Q: What chemical problem does this site pose for a binder?

A: The target is a mycobacterial protein with an EthR-type transcriptional regulator domain. The site mixes greasy leucine, valine and alanine side chains with charged groups and a loop of exposed backbone. A binder has to cover the nonpolar surface while offering partners to the polar groups it takes away from water.

Q: The sequence of the target is MARSAFYTCFPNKSGLLIALTAEATDELFAASERWITAGSGIDGSELERTIMGSFAVLRAQPAVLRAYAEVAAYDPDIAGFWAKRMDRTAEILADVIARARETGAVRPTIDPVLAADFIVWGGERLMSRHVATSPIERDADCARKLARAITAMLYVDSRPS
The starting design, a 63-residue minibinder, is MTEKERILRRLRRRKRRSYRRWRASDPGDGPRHRRLRYEFQNDAADALLFMIKNGIDEPFELS

The two are predicted to dock like this:
Amino acid sequence: MARSAFYTCFPNKSGLLIALTAEATDELFAASERWITAGSGIDGSELERTIMGSFAVLRAQPAVLRAYAEVAAYDPDIAGFWAKRMDRTAEILADVIARARETGAVRPTIDPVLAADFIVWGGERLMSRHVATSPIERDADCARKLARAITAMLYVDSRPS
Amino acid sequence: MTEKERILRRLRRRKRRSYRRWRASDPGDGPRHRRLRYEFQNDAADALLFMIKNGIDEPFELS
Repeated sequence: MARSAFYTCFPNKSGLLIALTAEATDELFAASERWITAGSGIDGSELERTIMGSFAVLRAQPAVLRAYAEVAAYDPDIAGFWAKRMDRTAEILADVIARARETGAVRPTIDPVLAADFIVWGGERLMSRHVATSPIERDADCARKLARAITAMLYVDSRPS
Repeated sequence: MTEKERILRRLRRRKRRSYRRWRASDPGDGPRHRRLRYEFQNDAADALLFMIKNGIDEPFELS
């Protein structure tokens, strides 16, 4: 039988798990990159909307993400797939933070690479934990608070006024 | 039949059922078609994880 264009029979189960995970999460990374590259400054509202969209993605296919996480815990090639995507996102964010520091919008003491890693990897961990432990009704509040925390960490507050 | 074989058979039946429901659904009903695709992908992931964890050497089949 000619192999169908999409997944009639798969001897490489790890490759299929990566493909399922990529399909489940591609919009999450695309939305994050759009937010990061669209900015000409602080926009907590766009970040809040991106986080809300990320919660929706994480909730849509929980068995896919759980299966990926379980295999990734002991298979470095599987873990490497996710890490590469996260590191790319962090690199893009670090460049944007560095530019914003040059203009004075971001605090001069911020290390752009470390801050980007903290936001991207820390954010992923926090969002994953939130989805695993909280009902969807708590998503809006969490997204607002997380967006505020990230923007407060990075951007100069004009206080005390 | 072993418990492992019983579980895999159950997971495969569930996956095949959700696959057929998704493939039979109307792409023009976008929200329902997408929801059924997610159901299949979750069922496929459950079966796939079980096969990986248990070293089951059989090819993975969608249908």
How does it sit?

A: Its second helix lies across the target's helices, and its tail follows the target's loop around Phe10. All structures here, and all effects on binding, are computed judgments from a model, with nothing measured. Each mutant is compared with the template, the best binder so far.

Q: Is tyrosine in place of the binder's Gln41 a predicted improvement?

A: No, it is a large predicted step backward. Gln41, in the second helix, hydrogen-bonds to the target's Glu23 and rests against its Gln61. With tyrosine, the model cannot place the binder reliably. The rigid ring may be too bulky for this spot.

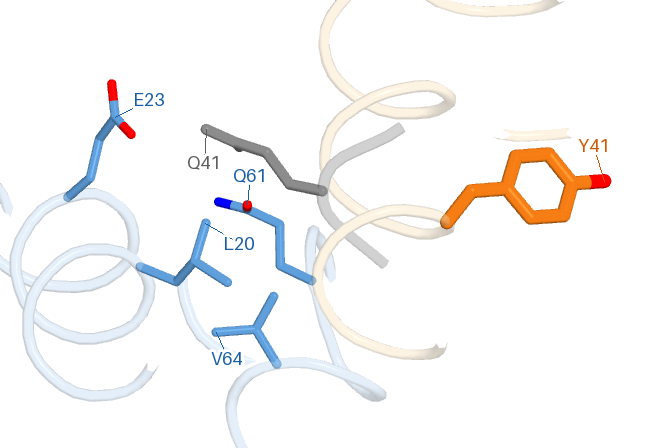
Tyrosine in place of Gln41, overlaid on the template's pose, with the old side chain gray, the new one orange and the target's Leu20, Glu23, Gln61 and Val64 blue. Dashes in these pictures mark polar contacts in a single prediction; the text counts only contacts that most of the models share.

Q: Take tyrosine in place of Gln41 with glutamine in place of Lys53. Gain, loss or neutral?

A: A large predicted loss, again without a trustworthy arrangement. Glutamine lacks the charge for Lys53's salt bridge to the target's Glu70, but the tyrosine is as damaging alone, so the bridge's worth stays unknown.

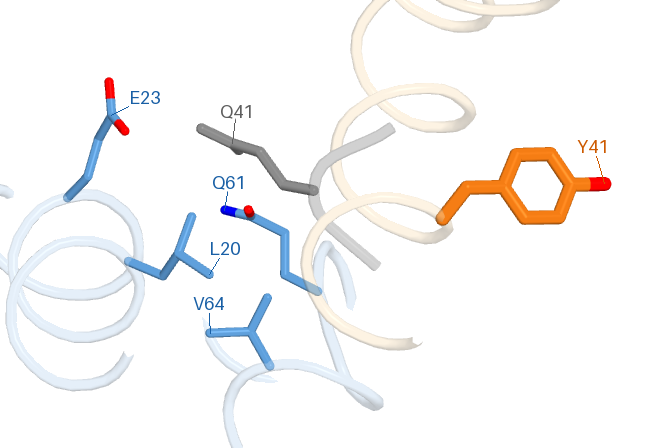
Tyrosine in place of Gln41, overlaid on the template's pose, near the target's Glu23 and Gln61.

Q: Which way does binding move with leucine in place of Lys4 and valine in place of Ala44?

A: Upward: predicted binding improves, and this mutant becomes the template. Position 4, in the first helix, makes no lasting target contact with either residue. Ala44, in the second helix, has none either, but valine reaches the target's Leu20. Salt bridges also appear from the binder's Arg37 and Asp46 to the target's Glu23 and Arg66, respectively. Covering a greasy leucine is a plausible benefit, though the two mutations share the credit.

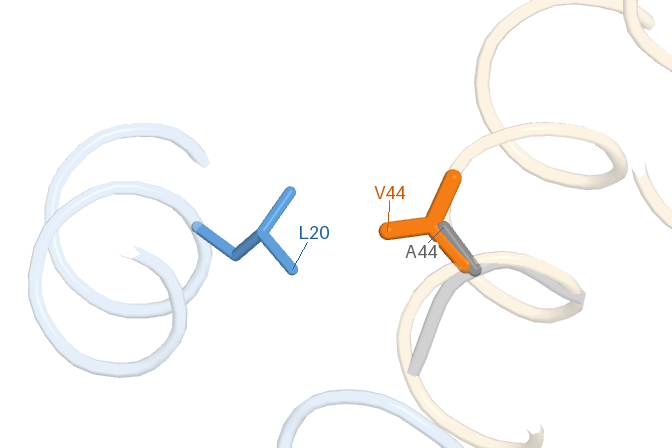
Valine in place of Ala44, beside the target's Leu20.

Q: Does lysine in place of Ala45 improve on the new template?

A: No, predicted binding falls sharply. Ala45's methyl group nestles against the target's Ala63 and Val64, whereas the lysine mutant finds no dependable binding position. A long, charged side chain probably has neither room nor a partner there.

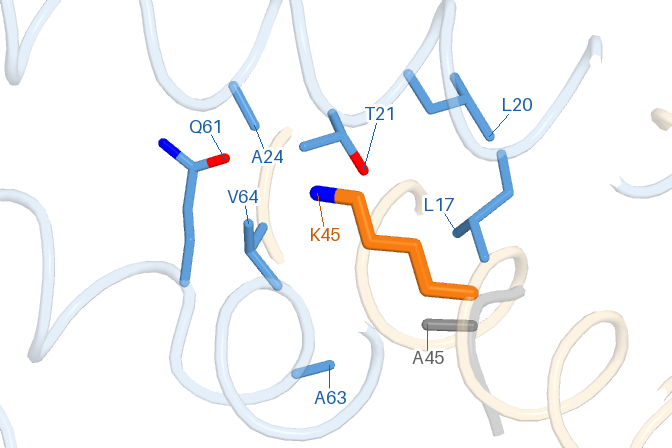
Lysine in place of Ala45, with target residues including Ala63 and Val64.

Q: How would you label aspartate in place of Leu48?

A: A large predicted loss. Leu48, in the second helix, lies against the target's Lys13, Leu16 and Leu17, and aspartate keeps only Lys13. A short carboxylate is a poor cover for leucines. New contacts from the binder's Phe40 and Phe60 to the target's Tyr7, and from its Asn42 to the target's Ala60 backbone, do not compensate.

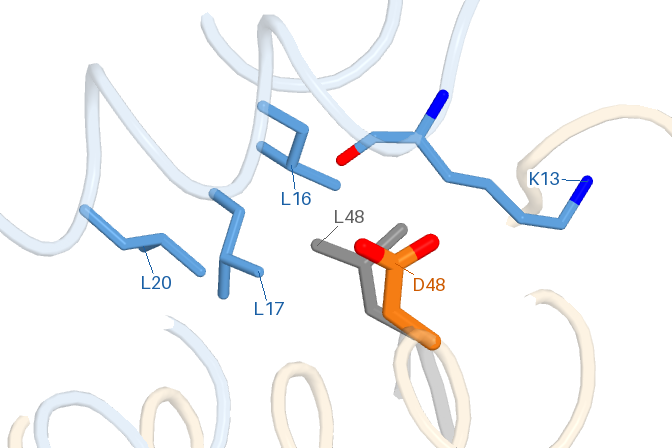
Aspartate in place of Leu48, near the target's Lys13, Leu16, Leu17 and Leu20.

Q: On the current template, what direction does binding take with tyrosine in place of Gln41 and glutamine in place of Lys53?

A: Steeply downward in the prediction. Here Gln41 touches the target's Leu20 and hydrogen-bonds to its Glu23, while Lys53 pairs with its Glu70. The mutant cannot be placed with any certainty, so having Leu4 and Val44 does not rescue this pair.

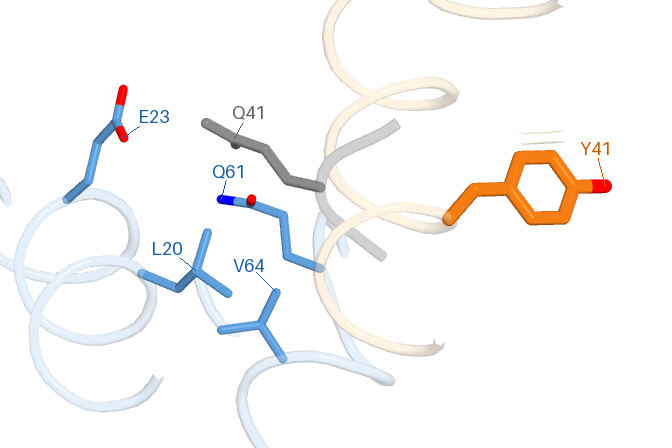
Tyrosine in place of Gln41, overlaid on the template's pose, near the target's Leu20 and Glu23.

Q: Is serine in place of Gln41 an improvement?

A: Yes, a predicted improvement, and it joins Leu4 and Val44 in the template. Serine gives up glutamine's contacts with the target's Leu20 and Glu23 and hydrogen-bonds to its Gln61 instead. The binder's Arg37 still pairs with that Glu23, though Asp46 loses its bridge to the target's Arg66. Taken with the tyrosine result, this suggests a cramped spot that suits a small polar group.

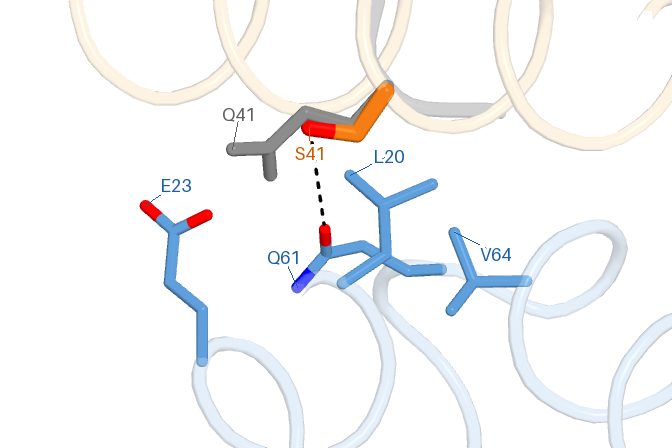
Serine in place of Gln41, among the target's Leu20, Glu23, Gln61 and Val64.

Q: Gain, loss or neutral for isoleucine in place of Leu62?

A: Neutral in the prediction, so leucine stays. Leu62, in the tail, touches the target's Thr8 and Phe10 and forms a backbone hydrogen bond with Thr8. Isoleucine moves to the target's Tyr7 and Leu16, and the binder's Phe60 loses its backbone bond to the target's Phe10. The new nonpolar contacts may offset the losses.

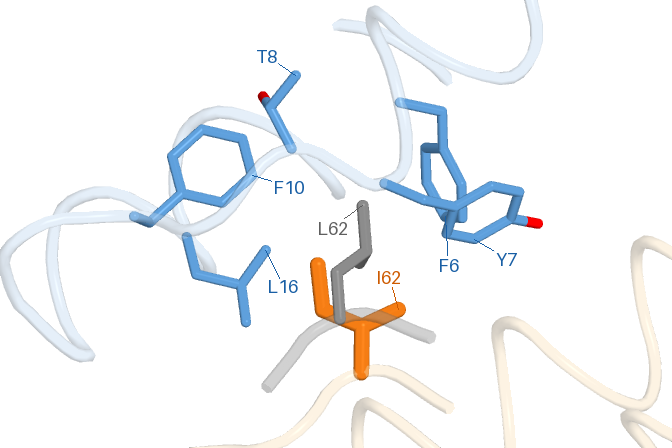
Isoleucine in place of Leu62, near the target's Tyr7, Thr8, Phe10 and Leu16.

Q: Where does threonine in place of Tyr38 send binding?

A: Downward: modelled binding deteriorates. Both side chains reach from the second helix to the target's Ala60 and Gln61, but threonine offers less surface, which may explain it. The binder's Asn42 gains a hydrogen bond to the target's Ala60 backbone, while Ser41 loses its bond to the target's Gln61 and Leu62 no longer nestles against the target's Thr8.

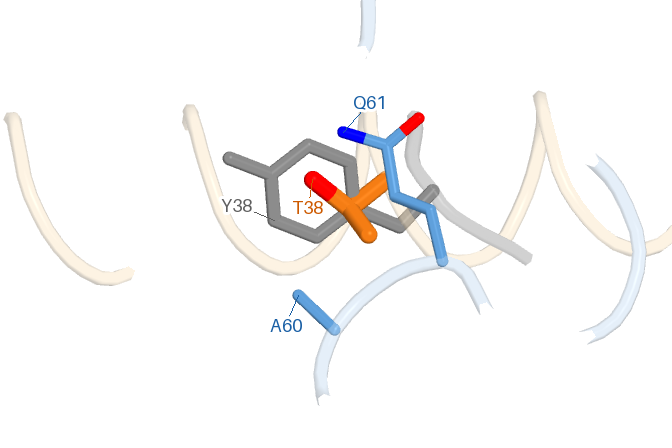
Threonine in place of Tyr38, beside the target's Ala60 and Gln61.

Q: Does phenylalanine in place of Leu62 improve on the template?

A: No, it is predicted to be on par, and the template stands. The ring keeps contact with the target's Thr8, trades its Phe10 for its Leu16, and lacks leucine's backbone bond. This position seems to accept several hydrophobic shapes.

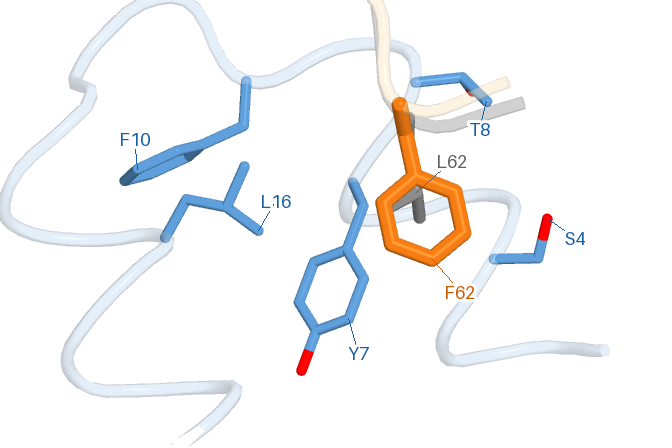
Phenylalanine in place of Leu62, near the target's Thr8, Phe10 and Leu16.

Q: What label fits asparagine in place of Ile52?

A: Loss, and a large one in the model. Ile52, late in the second helix, spans the target's Lys13 and Val71, while asparagine only grazes Val71. The binder's Leu48 loses the target's Leu17, and Ile56 and Leu62 lose backbone bonds to the target's Lys13 and Thr8, although Asp57 gains a salt bridge to that lysine. A polar amide probably cannot replace the hydrocarbon holding this region together.

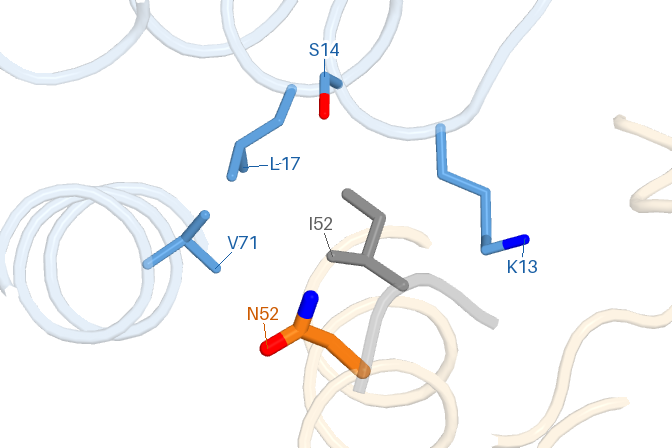
Asparagine in place of Ile52, near the target's Lys13, Leu17 and Val71.

Q: Which way does binding go with methionine in place of Leu48?

A: Far downward, the model predicts. Methionine keeps the target's Lys13 and Leu16 but misses its Leu17. The binder settles differently, and its Leu62 lets go of the target's Thr8. Since aspartate also misses Leu17, leucine's branched shape may matter as well as its greasiness.

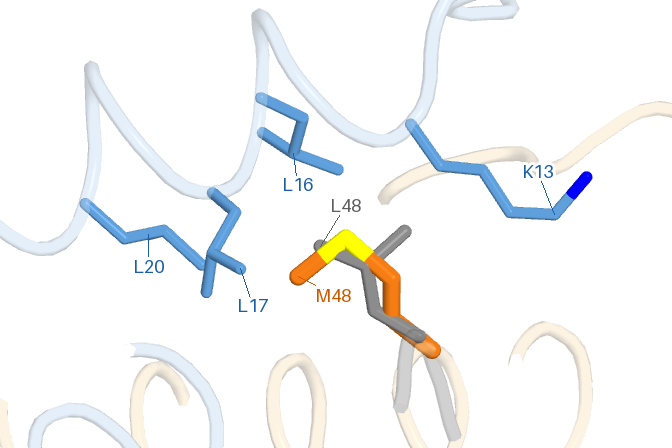
Methionine in place of Leu48, near the target's Lys13, Leu16 and Leu17.

Q: Is lysine in place of Asn42, with isoleucine in place of Leu48, an improvement?

A: No, it is a major predicted setback, with no credible placement. Asn42, in the second helix, touches the target's Gln61 and Ala63 and hydrogen-bonds to the backbone of its Ala63 and Val64. Lysine cannot copy that amide's geometry, and isoleucine moves the branch point of a side chain that fits against the target's Leu16 and Leu17. Either mutation, or both, could be responsible.

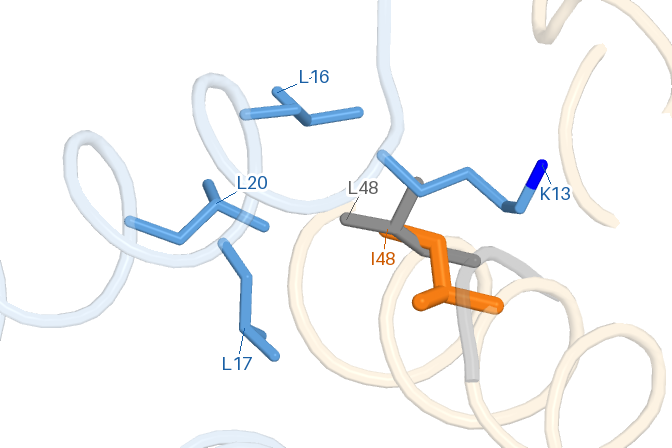
Isoleucine in place of Leu48, near the target's Lys13, Leu16, Leu17 and Leu20.

Q: Is tyrosine in place of Phe60 a gain, a loss or neutral?

A: A large computed loss. Phe60, in the tail, rests on the target's Leu16 and pairs backbones with its Phe10. Tyrosine merely brushes the target's Thr8 as the binder repositions. The binder's Leu62 loses its hold on that threonine, while Asp57 gains a bridge to the target's Lys13. The added hydroxyl may be unwelcome in the ring's nonpolar seat.

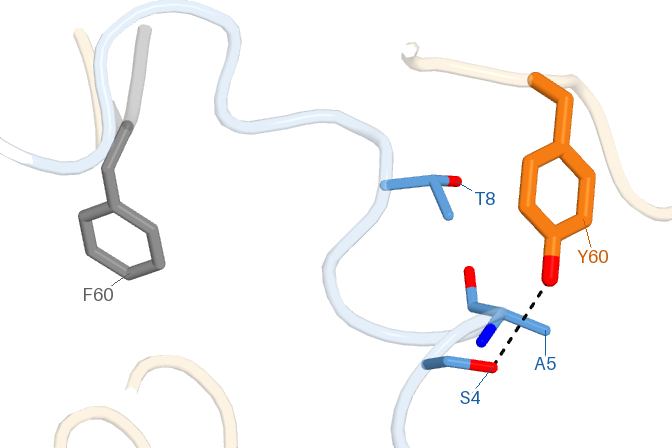
Tyrosine in place of Phe60, with the old binder overlaid on the new pose, near the target's Ser4, Ala5 and Thr8.

Q: What is the direction of change for leucine in place of Glu61?

A: There is no predicted change in either direction, so glutamate stays. The binder's Glu61 touches the target's Cys9, whereas leucine makes no persistent contact. The binder's Leu62 loses its backbone bond to the target's Thr8, and Asp46 regains its bridge to the target's Arg66. This tail side chain seems to contribute little.

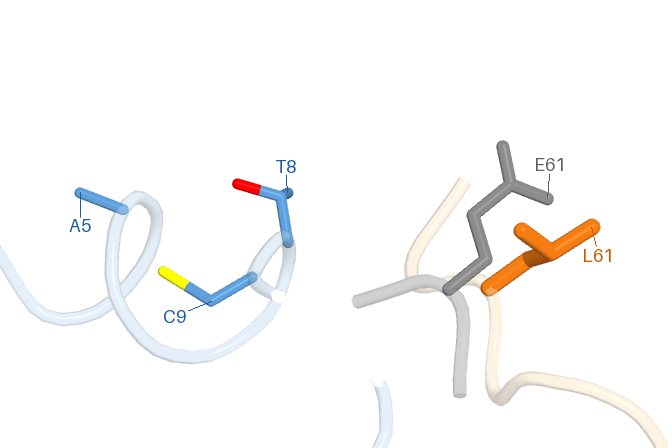
Leucine in place of Glu61, near the target's Ala5, Thr8 and Cys9.

Q: Does tryptophan in place of Ile52 improve binding?

A: No, it is a predicted step backward. Tryptophan keeps the target's Val71 but leaves its Lys13. The binder's Leu48 loses the target's Leu17, and Glu58 loses its backbone bond to the target's Lys13, which gains a bridge from the binder's Asp57. The large ring may push its neighbors out of position.

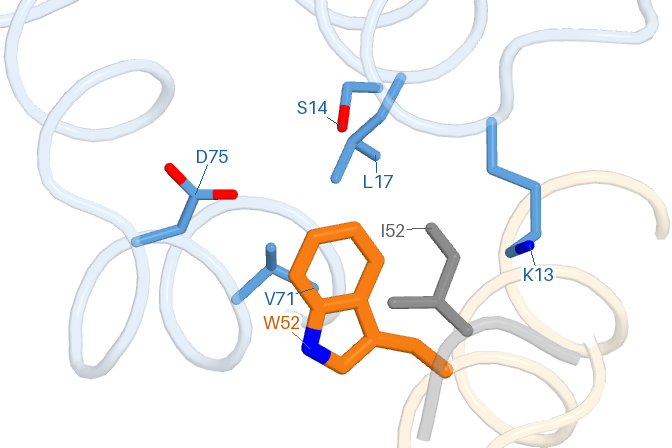
Tryptophan in place of Ile52, near the target's Lys13, Leu17 and Val71.

Q: How would you label valine in place of Ile52?

A: A predicted loss. Valine keeps the target's Lys13 but, one carbon shorter, no longer reaches its Val71, and the return of the binder's Asp46 bridge to the target's Arg66 does not make up for it. Isoleucine seems sized to touch both sides. Valine and tryptophan cost less than asparagine, which suggests that being nonpolar also helps.

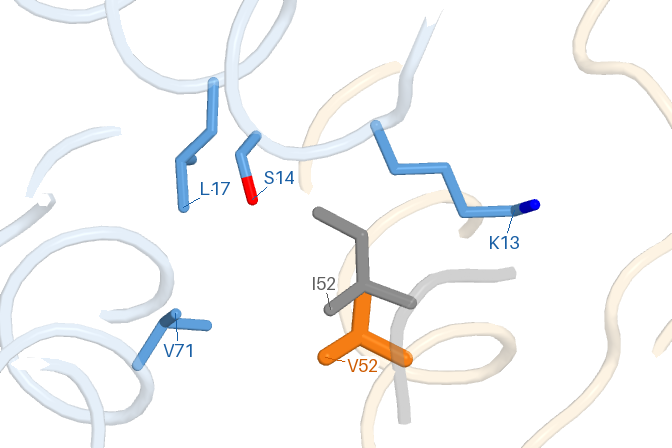
Valine in place of Ile52, near the target's Lys13 and Val71.

Q: Which way does binding move with tryptophan in place of Val44 and tyrosine in place of Ser63?

A: Sharply downward in the model. Tryptophan keeps valine's contact with the target's Leu20 and adds its Leu16. At the binder's tip, Ser63 skims the target's Thr8, while tyrosine finds no regular partner. The binder's Phe60 and Leu62 lose their backbone bonds to the target's loop. Added bulk may displace the tail, but neither mutation can be singled out.

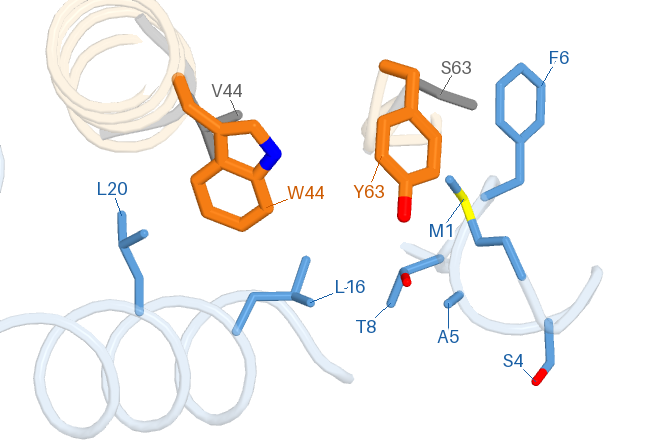
Tryptophan in place of Val44 and tyrosine in place of Ser63, with target residues including Thr8, Leu16 and Leu20.

Q: Is alanine in place of Val44, with leucine in place of Met51, an improvement?

A: No, it is a large predicted step backward. Alanine hardly reaches the target's Leu20, which valine covers, while leucine touches the target's Lys13 as methionine does. The binder's Ala45 loses the target's Ala63, and Phe60 and Leu62 lose their backbone bonds to the target's loop. This fits a useful role for Val44 without separating it from the change at 51.

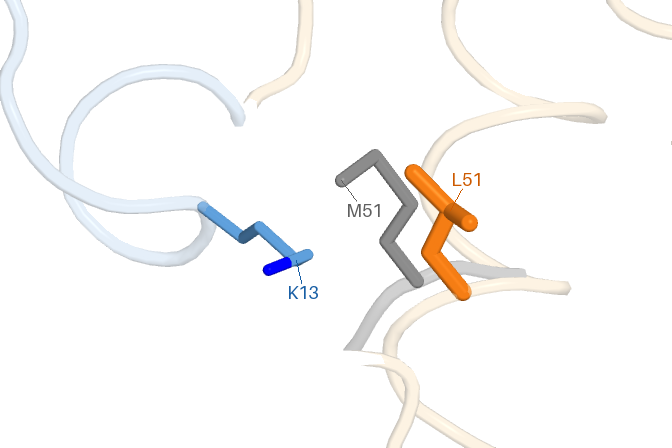
Leucine in place of Met51, beside the target's Lys13.

Q: Which design comes out best overall?

A: The one with leucine in place of Lys4, serine in place of Gln41 and valine in place of Ala44. It is predicted to bind far better than the start, with a confidently modelled interface.
Its sequence is MTELERILRRLRRRKRRSYRRWRASDPGDGPRHRRLRYEFSNDVADALLFMIKNGIDEPFELS

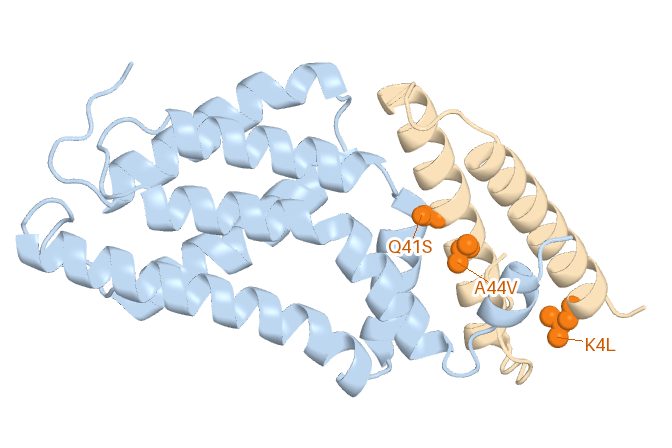
The whole final complex, with the target pale blue, the binder pale orange and the side chains that differ from the start as orange spheres.

Q: What does this target want from a binder?

A: The predictions favor closely fitted nonpolar side chains on the binder's second helix: Leu48 against the target's Leu16 and Leu17, Ile52 between its Lys13 and Val71, little Ala45 against its Ala63 and Val64, and probably Val44 over its Leu20. Earlier in that helix, they favor Tyr38's broad ring and the small, polar Ser41, both meeting the target's Gln61. The best design also keeps Asn42's bonds to the target's backbone and salt bridges from Arg37 and Lys53 to the target's Glu23 and Glu70, though their individual worth is unresolved.

In the binder's tail, the predictions favor Phe60 against the target's Leu16, while position 61 tolerates leucine and position 62 accepts several hydrophobic residues. They argue against a bulky ring at 41, lysine at 45, aspartate or even methionine at 48, a polar, shorter or much larger residue at 52, and a hydroxyl on the ring at 60. An extra salt bridge elsewhere does not make up for poor fit at these positions in the models.